Nanobody variants against apolipoprotein D-like isoform X1

The nanobody covers a helical stretch, neighboring strands and surrounding loops on apolipoprotein D-like isoform X1 from Dysidea avara, a surface that mixes hydrophobic and charged side chains. All structures and outcomes here are computed, and none is measured.

Target sequence: MMMMARYCRLVSLLLAALVTRHVTAIDTVPQLNITQYLGTWYQVYGNLIVDEFTERHCKCVMAHYGALSNGSISVLNACRLKSPDGELNTIRGYAFRPDDKEQGKIEVVFGGKPIGGTNYWVVQLGPPTFNGTYYQYSVVTDPFSANLFVLARNVTEFKQKYDEDVTTILKQQGFTKFYNKPIETYQGNDCMYIKPF

Starting nanobody: QLQLVETGGGLVKPGGSLRLSCVVSGFTISSYGMAWVRQAPGKELEWVSYINEKRTKINYEDSVRGRFTISTDNAKNTLYLQMSSLKPEDTAVYYCARIEAYEFGFGFTLDPWGQGTQVTVSS

A model of the two together, with the target as the first chain:
Amino acid sequence: MMMMARYCRLVSLLLAALVTRHVTAIDTVPQLNITQYLGTWYQVYGNLIVDEFTERHCKCVMAHYGALSNGSISVLNACRLKSPDGELNTIRGYAFRPDDKEQGKIEVVFGGKPIGGTNYWVVQLGPPTFNGTYYQYSVVTDPFSANLFVLARNVTEFKQKYDEDVTTILKQQGFTKFYNKPIETYQGNDCMYIKPF
Amino acid sequence: QLQLVETGGGLVKPGGSLRLSCVVSGFTISSYGMAWVRQAPGKELEWVSYINEKRTKINYEDSVRGRFTISTDNAKNTLYLQMSSLKPEDTAVYYCARIEAYEFGFGFTLDPWGQGTQVTVSS
């Protein structure tokens, strides 16, 4: 099975295509309707990289995505530090889709410092949506498949309806290594979530 | 202006040792997490090891645990990978990379990273 790397905004060169074949990055979803992606998401799984670098001591991790007047997406992430009622940790940013042909590749920006490439790669998304329905789960990673965020609208429903299928696909997608395999995020009934709406 | 240069690769017999060096310019490694990754021919990129910015957490891929050691020398702004008991399966191009972690939420990536150094373990 041949794989080719396809991320090219920061490091891709046409010369690489002439000299060597690169390992293909993970496939992203071919379609993502932004309106049906907005709203509140709860993290069901992260991984070791996430726990050690970006969500250190985080419990009750959630995100809220909204529409901005310029067509981009507002981003609010929140967690509780060390306990479900601990110190609130939040960050605000925005997101946009730089290439309409790569619907699952999104750039998220915090603090006004864009990296110059997409860092929010949706690799599972579902269930399929029709007329006014919303996605119920999303699996998000980066071009190196290092981070993992498994997001759900409702954690209990996700564990009942989608968990087995999603985690089976995660194994097929290579999230089996010490750094990237899924680790459950605490989402107990005692979580003190923010009210972004 | 940010640059990472890997050296120390080469041809070595099974059971041998190598020390890879990654000399960094344009940023101070003591402020960041750092990683070694590798890619064998026809295989996906594989994380080998990482060390966090405070140097309190070190992790290794299972197949190298006990044989490889990641370390830093802040005075030389250099990341190291000491490899021992090398096996043919360790044959790959080895890259060092900075772990660029944004504030809480999304913001993790490997940026920048170097051009790599070839390690070949062969009889």

Numbering runs sequentially along each chain, without an antibody scheme. Each variant makes one swap in the running best and replaces it only by coming out ahead.

1. Q: What does Ala101Ile in the binder's CDR3 do? A: It is predicted to impair binding. Alanine only grazes target Phe53 and Thr54. The variant cannot be placed reliably, so no contacts explain the result, though this version of the loop may lack room for isoleucine.

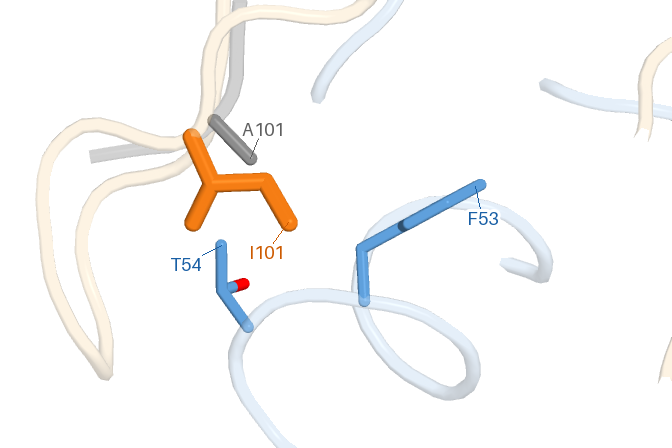
Ala101Ile near target Phe53 and Thr54, with the old side chain gray, the new one orange and target residues blue. In every panel, a dashed line is a polar contact in that particular model; only those that persist from model to model count as bonds in the text.

2. Q: How does Phe104Ser in CDR3 fare? A: It comes out ahead in the prediction and becomes the running best. Phenylalanine lies across a target patch including Asn77, Cys79 and Ile91. Serine keeps the Ile91 contact and hydrogen-bonds through its backbone to target Asn89. The binder shifts: its Phe106 leaves target Tyr120 and Phe149, while target Glu55 gains hydrogen bonds from CDR2's Asn52 and Thr56 and a salt bridge from Lys54. Less bulk probably lets the binder settle better.

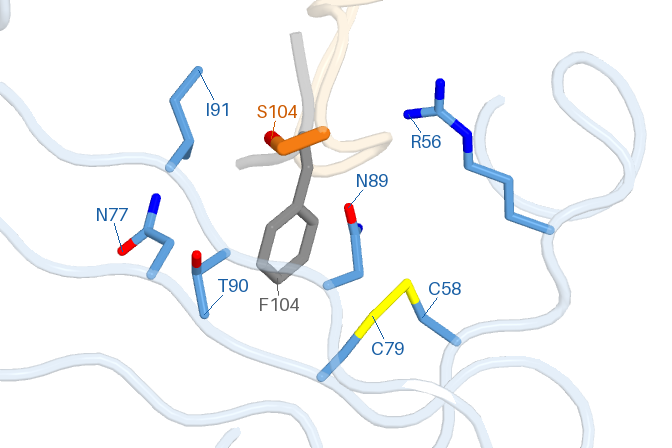
Phe104Ser with target Asn77, Cys79, Asn89 and Ile91.

3. Q: What follows from Glu103Trp in CDR3? A: Binding is predicted to weaken greatly. Glutamate's backbone hydrogen bond to target Arg56 gives way to tryptophan packing against target Ile91. The binder moves and all of CDR2's bonds to target Glu55 break, suggesting that the large ring costs more than it contributes.

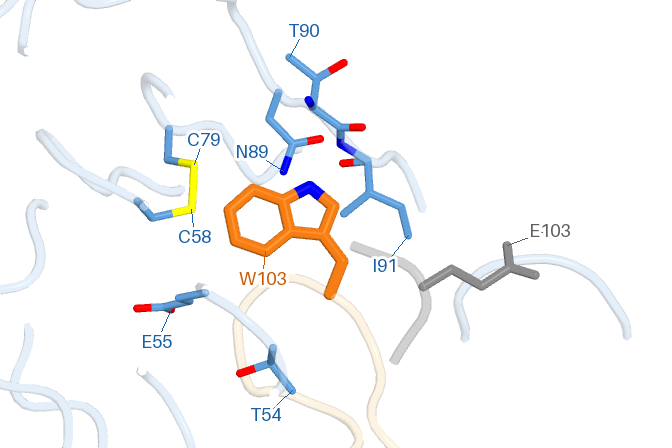
Glu103Trp near target Glu55 and Ile91, with the old binder laid onto the new pose.

4. Q: And Gly105Ala, also in CDR3? A: It is computed to be highly unfavorable. Glycine brushes target Val50, Thr54 and Arg56, and alanine's contacts are also light. The pose changes, however, removing the hydrogen bonds to target Glu55 and Arg56. The loop may need a backbone shape that glycine adopts most easily.

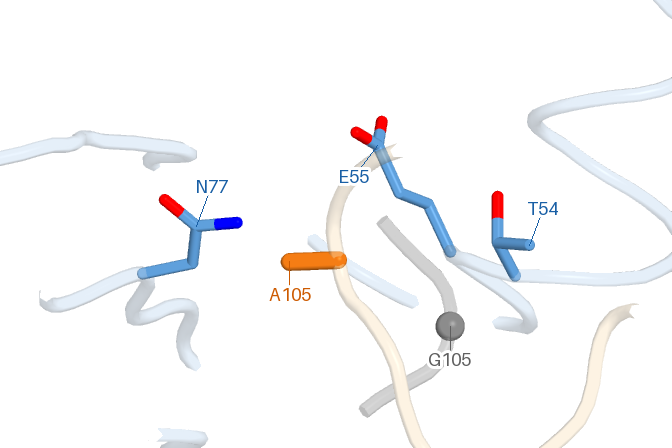
Gly105Ala near target Thr54, Glu55 and Asn77, with the old binder laid onto the new pose.

5. Q: What is the effect of Phe108Glu in CDR3? A: It is expected to hurt badly. Phenylalanine rests against target Ile49, Val50, Ala146 and Asn147, with a backbone hydrogen bond to the last. Glutamate yields no dependable pose. A charge is probably costly to bury on this largely nonpolar patch.

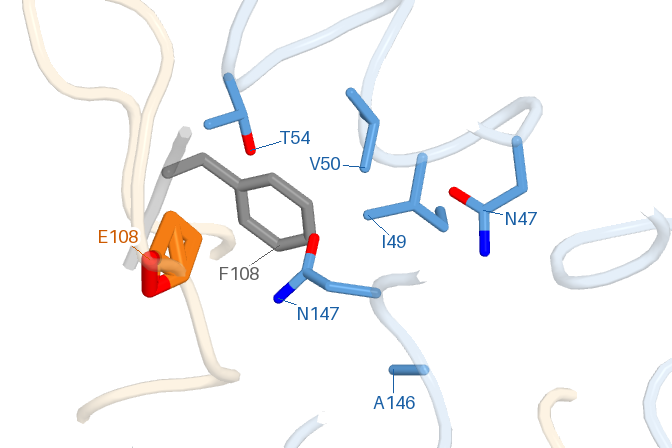
Phe108Glu with target Ile49, Val50, Ala146 and Asn147.

6. Q: How does Tyr50His in CDR2 compare? A: It comes out behind in the prediction. Tyrosine packs against target Ile49 and Phe178. Histidine keeps Phe178, trades Ile49 for target Phe53 and hydrogen-bonds to target Glu52, as binder Asn59 now does too. The added polar bonds apparently do not repay the loss of the larger ring's packing.

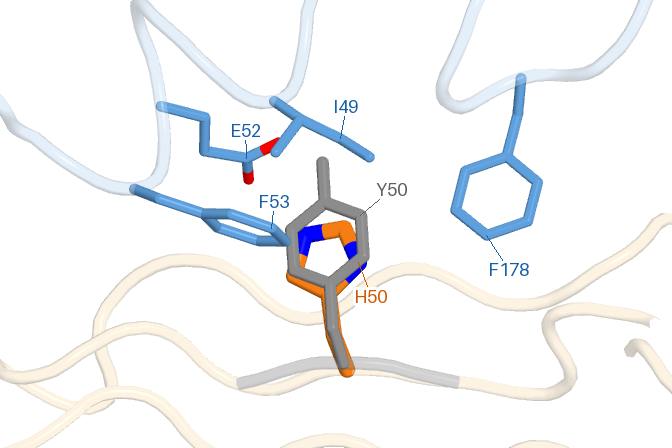
Tyr50His with target Ile49, Glu52, Phe53 and Phe178.

7. Q: What happens with Asp111Tyr in CDR3? A: It is predicted to impair binding severely. Neither residue touches the target consistently, yet the binder shifts. Its Tyr102 gains a hydrogen bond to target Asn119 and its Trp113 meets target Phe144, but CDR2 loses its bonds to target Glu55. The effect seems indirect, perhaps through the shape of CDR3.

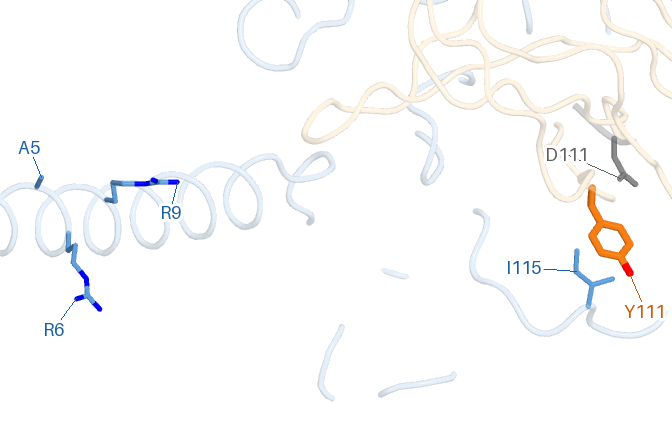
Asp111Tyr with target Ala5, Arg6, Arg9 and Ile115.

8. Q: What does Ala101Ile do in the binder carrying Ser104? A: It is predicted to strengthen binding and joins the running best. Where alanine skims the surface, isoleucine packs against target Val50, Phe53 and Thr54. The pose shifts and the hydrogen bonds to target Glu55 go, though the salt bridge stays. Only position 104 differs from variant 1, so removing that ring plausibly lets the loop accommodate isoleucine.

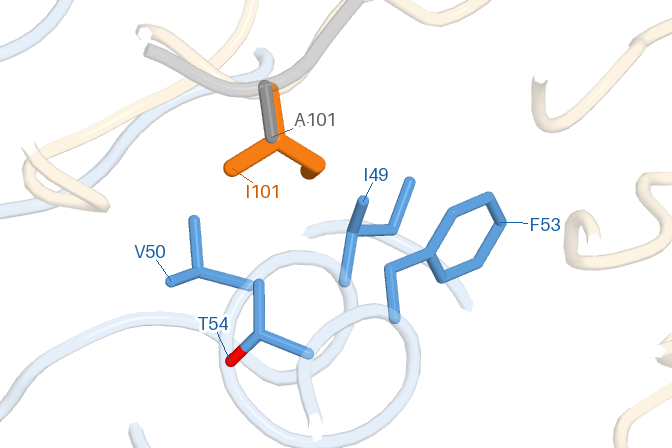
Ala101Ile with target Val50, Phe53 and Thr54.

9. Q: How does Phe106Tyr in CDR3 turn out? A: It falls far behind in the prediction. Phenylalanine now lies against target Val61, Asn77, Ala78, Cys79 and Ile91, largely the patch that binder Phe104 covers in the starting design. The variant has no trustworthy pose. Its added hydroxyl may find neither room nor a hydrogen-bond partner there.

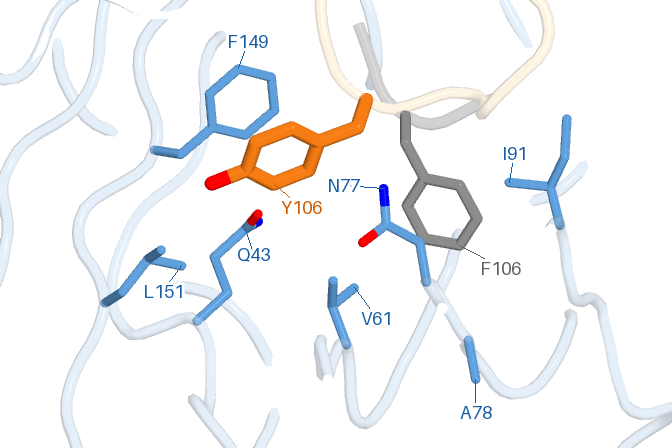
Phe106Tyr laid onto the earlier pose, near target Val61, Asn77, Ala78 and Ile91.

10. Q: What comes of Glu53Tyr in CDR2? A: Predicted binding is about the same, so glutamate stays. Glutamate grazes target Phe53, and tyrosine grazes both it and target Glu55. With so little contact, the side chain's identity seems to matter little.

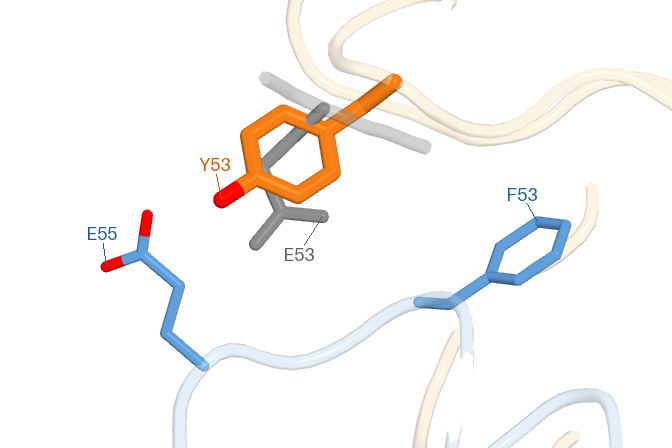
Binder Glu53Tyr with target Phe53 and Glu55.

11. Q: And Ile51Leu in CDR2? A: It is computed to be unfavorable. Both isomers scarcely reach target Phe53, although the pose shifts and binder Phe108 picks up target Asn47. These contacts do not explain the loss.

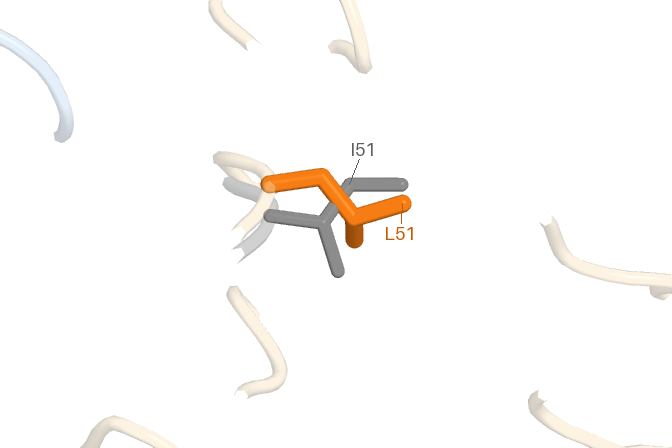
Ile51Leu, with no target residue close enough to be drawn.

12. Q: How does Phe108Ile in CDR3 fare? A: It is predicted to weaken binding sharply. Isoleucine keeps target Ile49 and the backbone bond to Asn147, but packs against target Phe53 instead of Ala146 and Asn147. In the shifted pose, binder Ile101 leaves target Val50, and binder Lys54 loses target Glu55 and approaches the like-charged Arg56, while binder Glu53 gains a salt bridge to that arginine. A branched side chain seems a poor substitute for the flat ring.

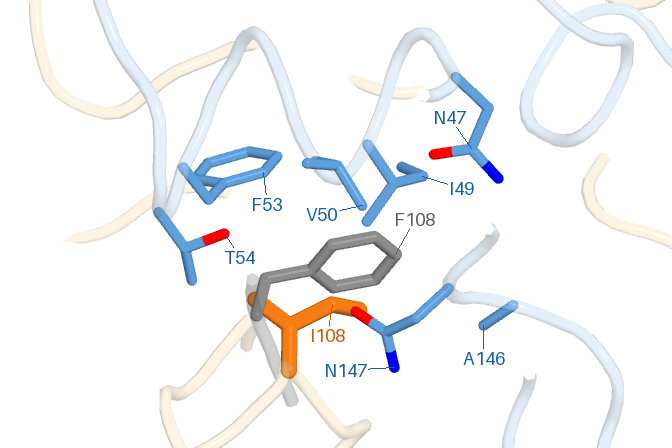
Phe108Ile with target Ile49, Phe53, Ala146 and Asn147.

13. Q: What does Phe106Gln in CDR3 do? A: The prediction is essentially unchanged, and phenylalanine is kept. The pose shifts, and glutamine gives up the patch around target Val61 and Ile91, merely brushing target Phe149. The contacts leave this tolerance unexplained, but a flexible side chain may move aside where a rigid tyrosine cannot.

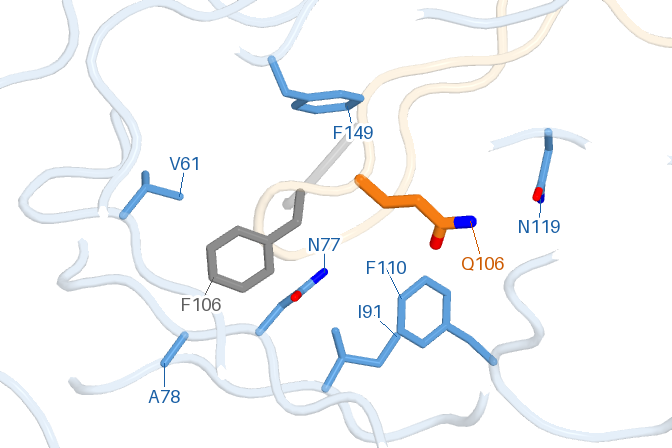
Phe106Gln with target Val61, Asn77, Ile91 and Phe149.

14. Q: What follows from Phe108Leu in CDR3? A: It is expected to hurt greatly. Phenylalanine contacts target Ile49, Ala146 and Asn147, whereas the leucine variant cannot be docked with confidence. Taken with glutamate and isoleucine, this suggests that the site needs aromatic size and shape as well as hydrophobicity.

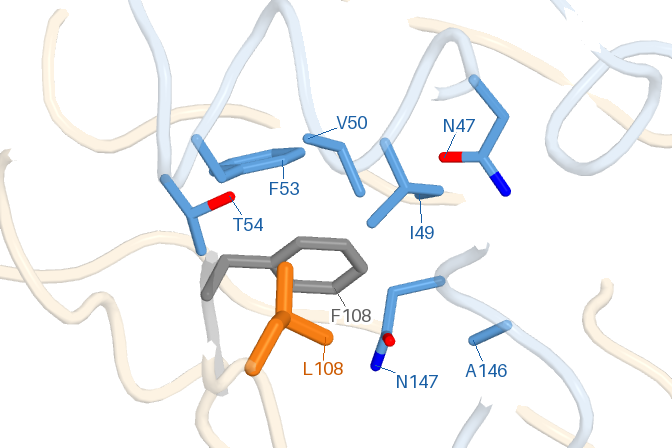
Phe108Leu with target Ile49, Ala146 and Asn147.

15. Q: What is the effect of Ser104Gly in CDR3? A: It is predicted to improve binding and becomes the running best. Glycine keeps the hydrogen bond to target Asn89, which needs only backbone. Serine's contact with target Ile91 disappears, and binder Glu103 packs there instead. Dropping the side chain may let the loop fit more comfortably.

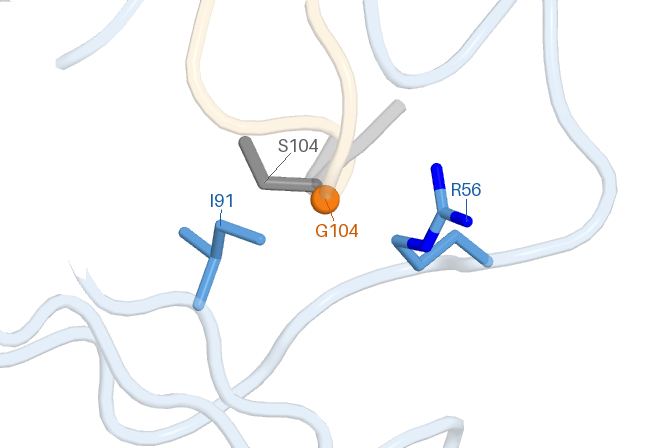
Ser104Gly with target Arg56 and Ile91.

The overall best carries Ala101Ile and Phe104Gly. It comes out far ahead of the start in the prediction, with a confidently modelled interface.

Final nanobody: QLQLVETGGGLVKPGGSLRLSCVVSGFTISSYGMAWVRQAPGKELEWVSYINEKRTKINYEDSVRGRFTISTDNAKNTLYLQMSSLKPEDTAVYYCARIEIYEGGFGFTLDPWGQGTQVTVSS

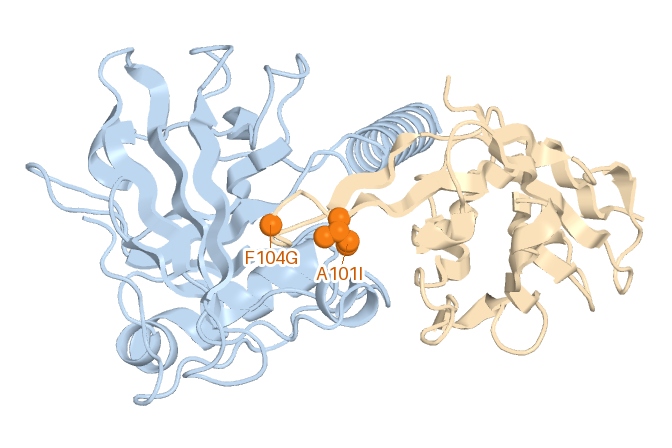
The final complex, with the target pale blue, the binder pale orange and side chains that differ from the start as orange spheres.

The predictions favor a binder that covers the target's helical Ile49, Val50 and Phe53 with hydrophobic side chains. In CDR3 that means phenylalanine at 108 and, once 104 is small, isoleucine at 101. Binder Tyr50 and framework Trp47 extend the packing to target Phe178 and Tyr179, while binder Lys54 pairs with target Glu55. Glycine is preferred at 104, whose backbone bonds to target Asn89, and at 105. Binder Phe106 covers the strands, although glutamine does about as well.

The predictions disfavor charged or aliphatic replacements at binder position 108, added bulk at 103 through 105, tyrosine at 106 and histidine at 50. They also favor keeping binder Ile51 and Asp111, despite their having little or no contact with the target.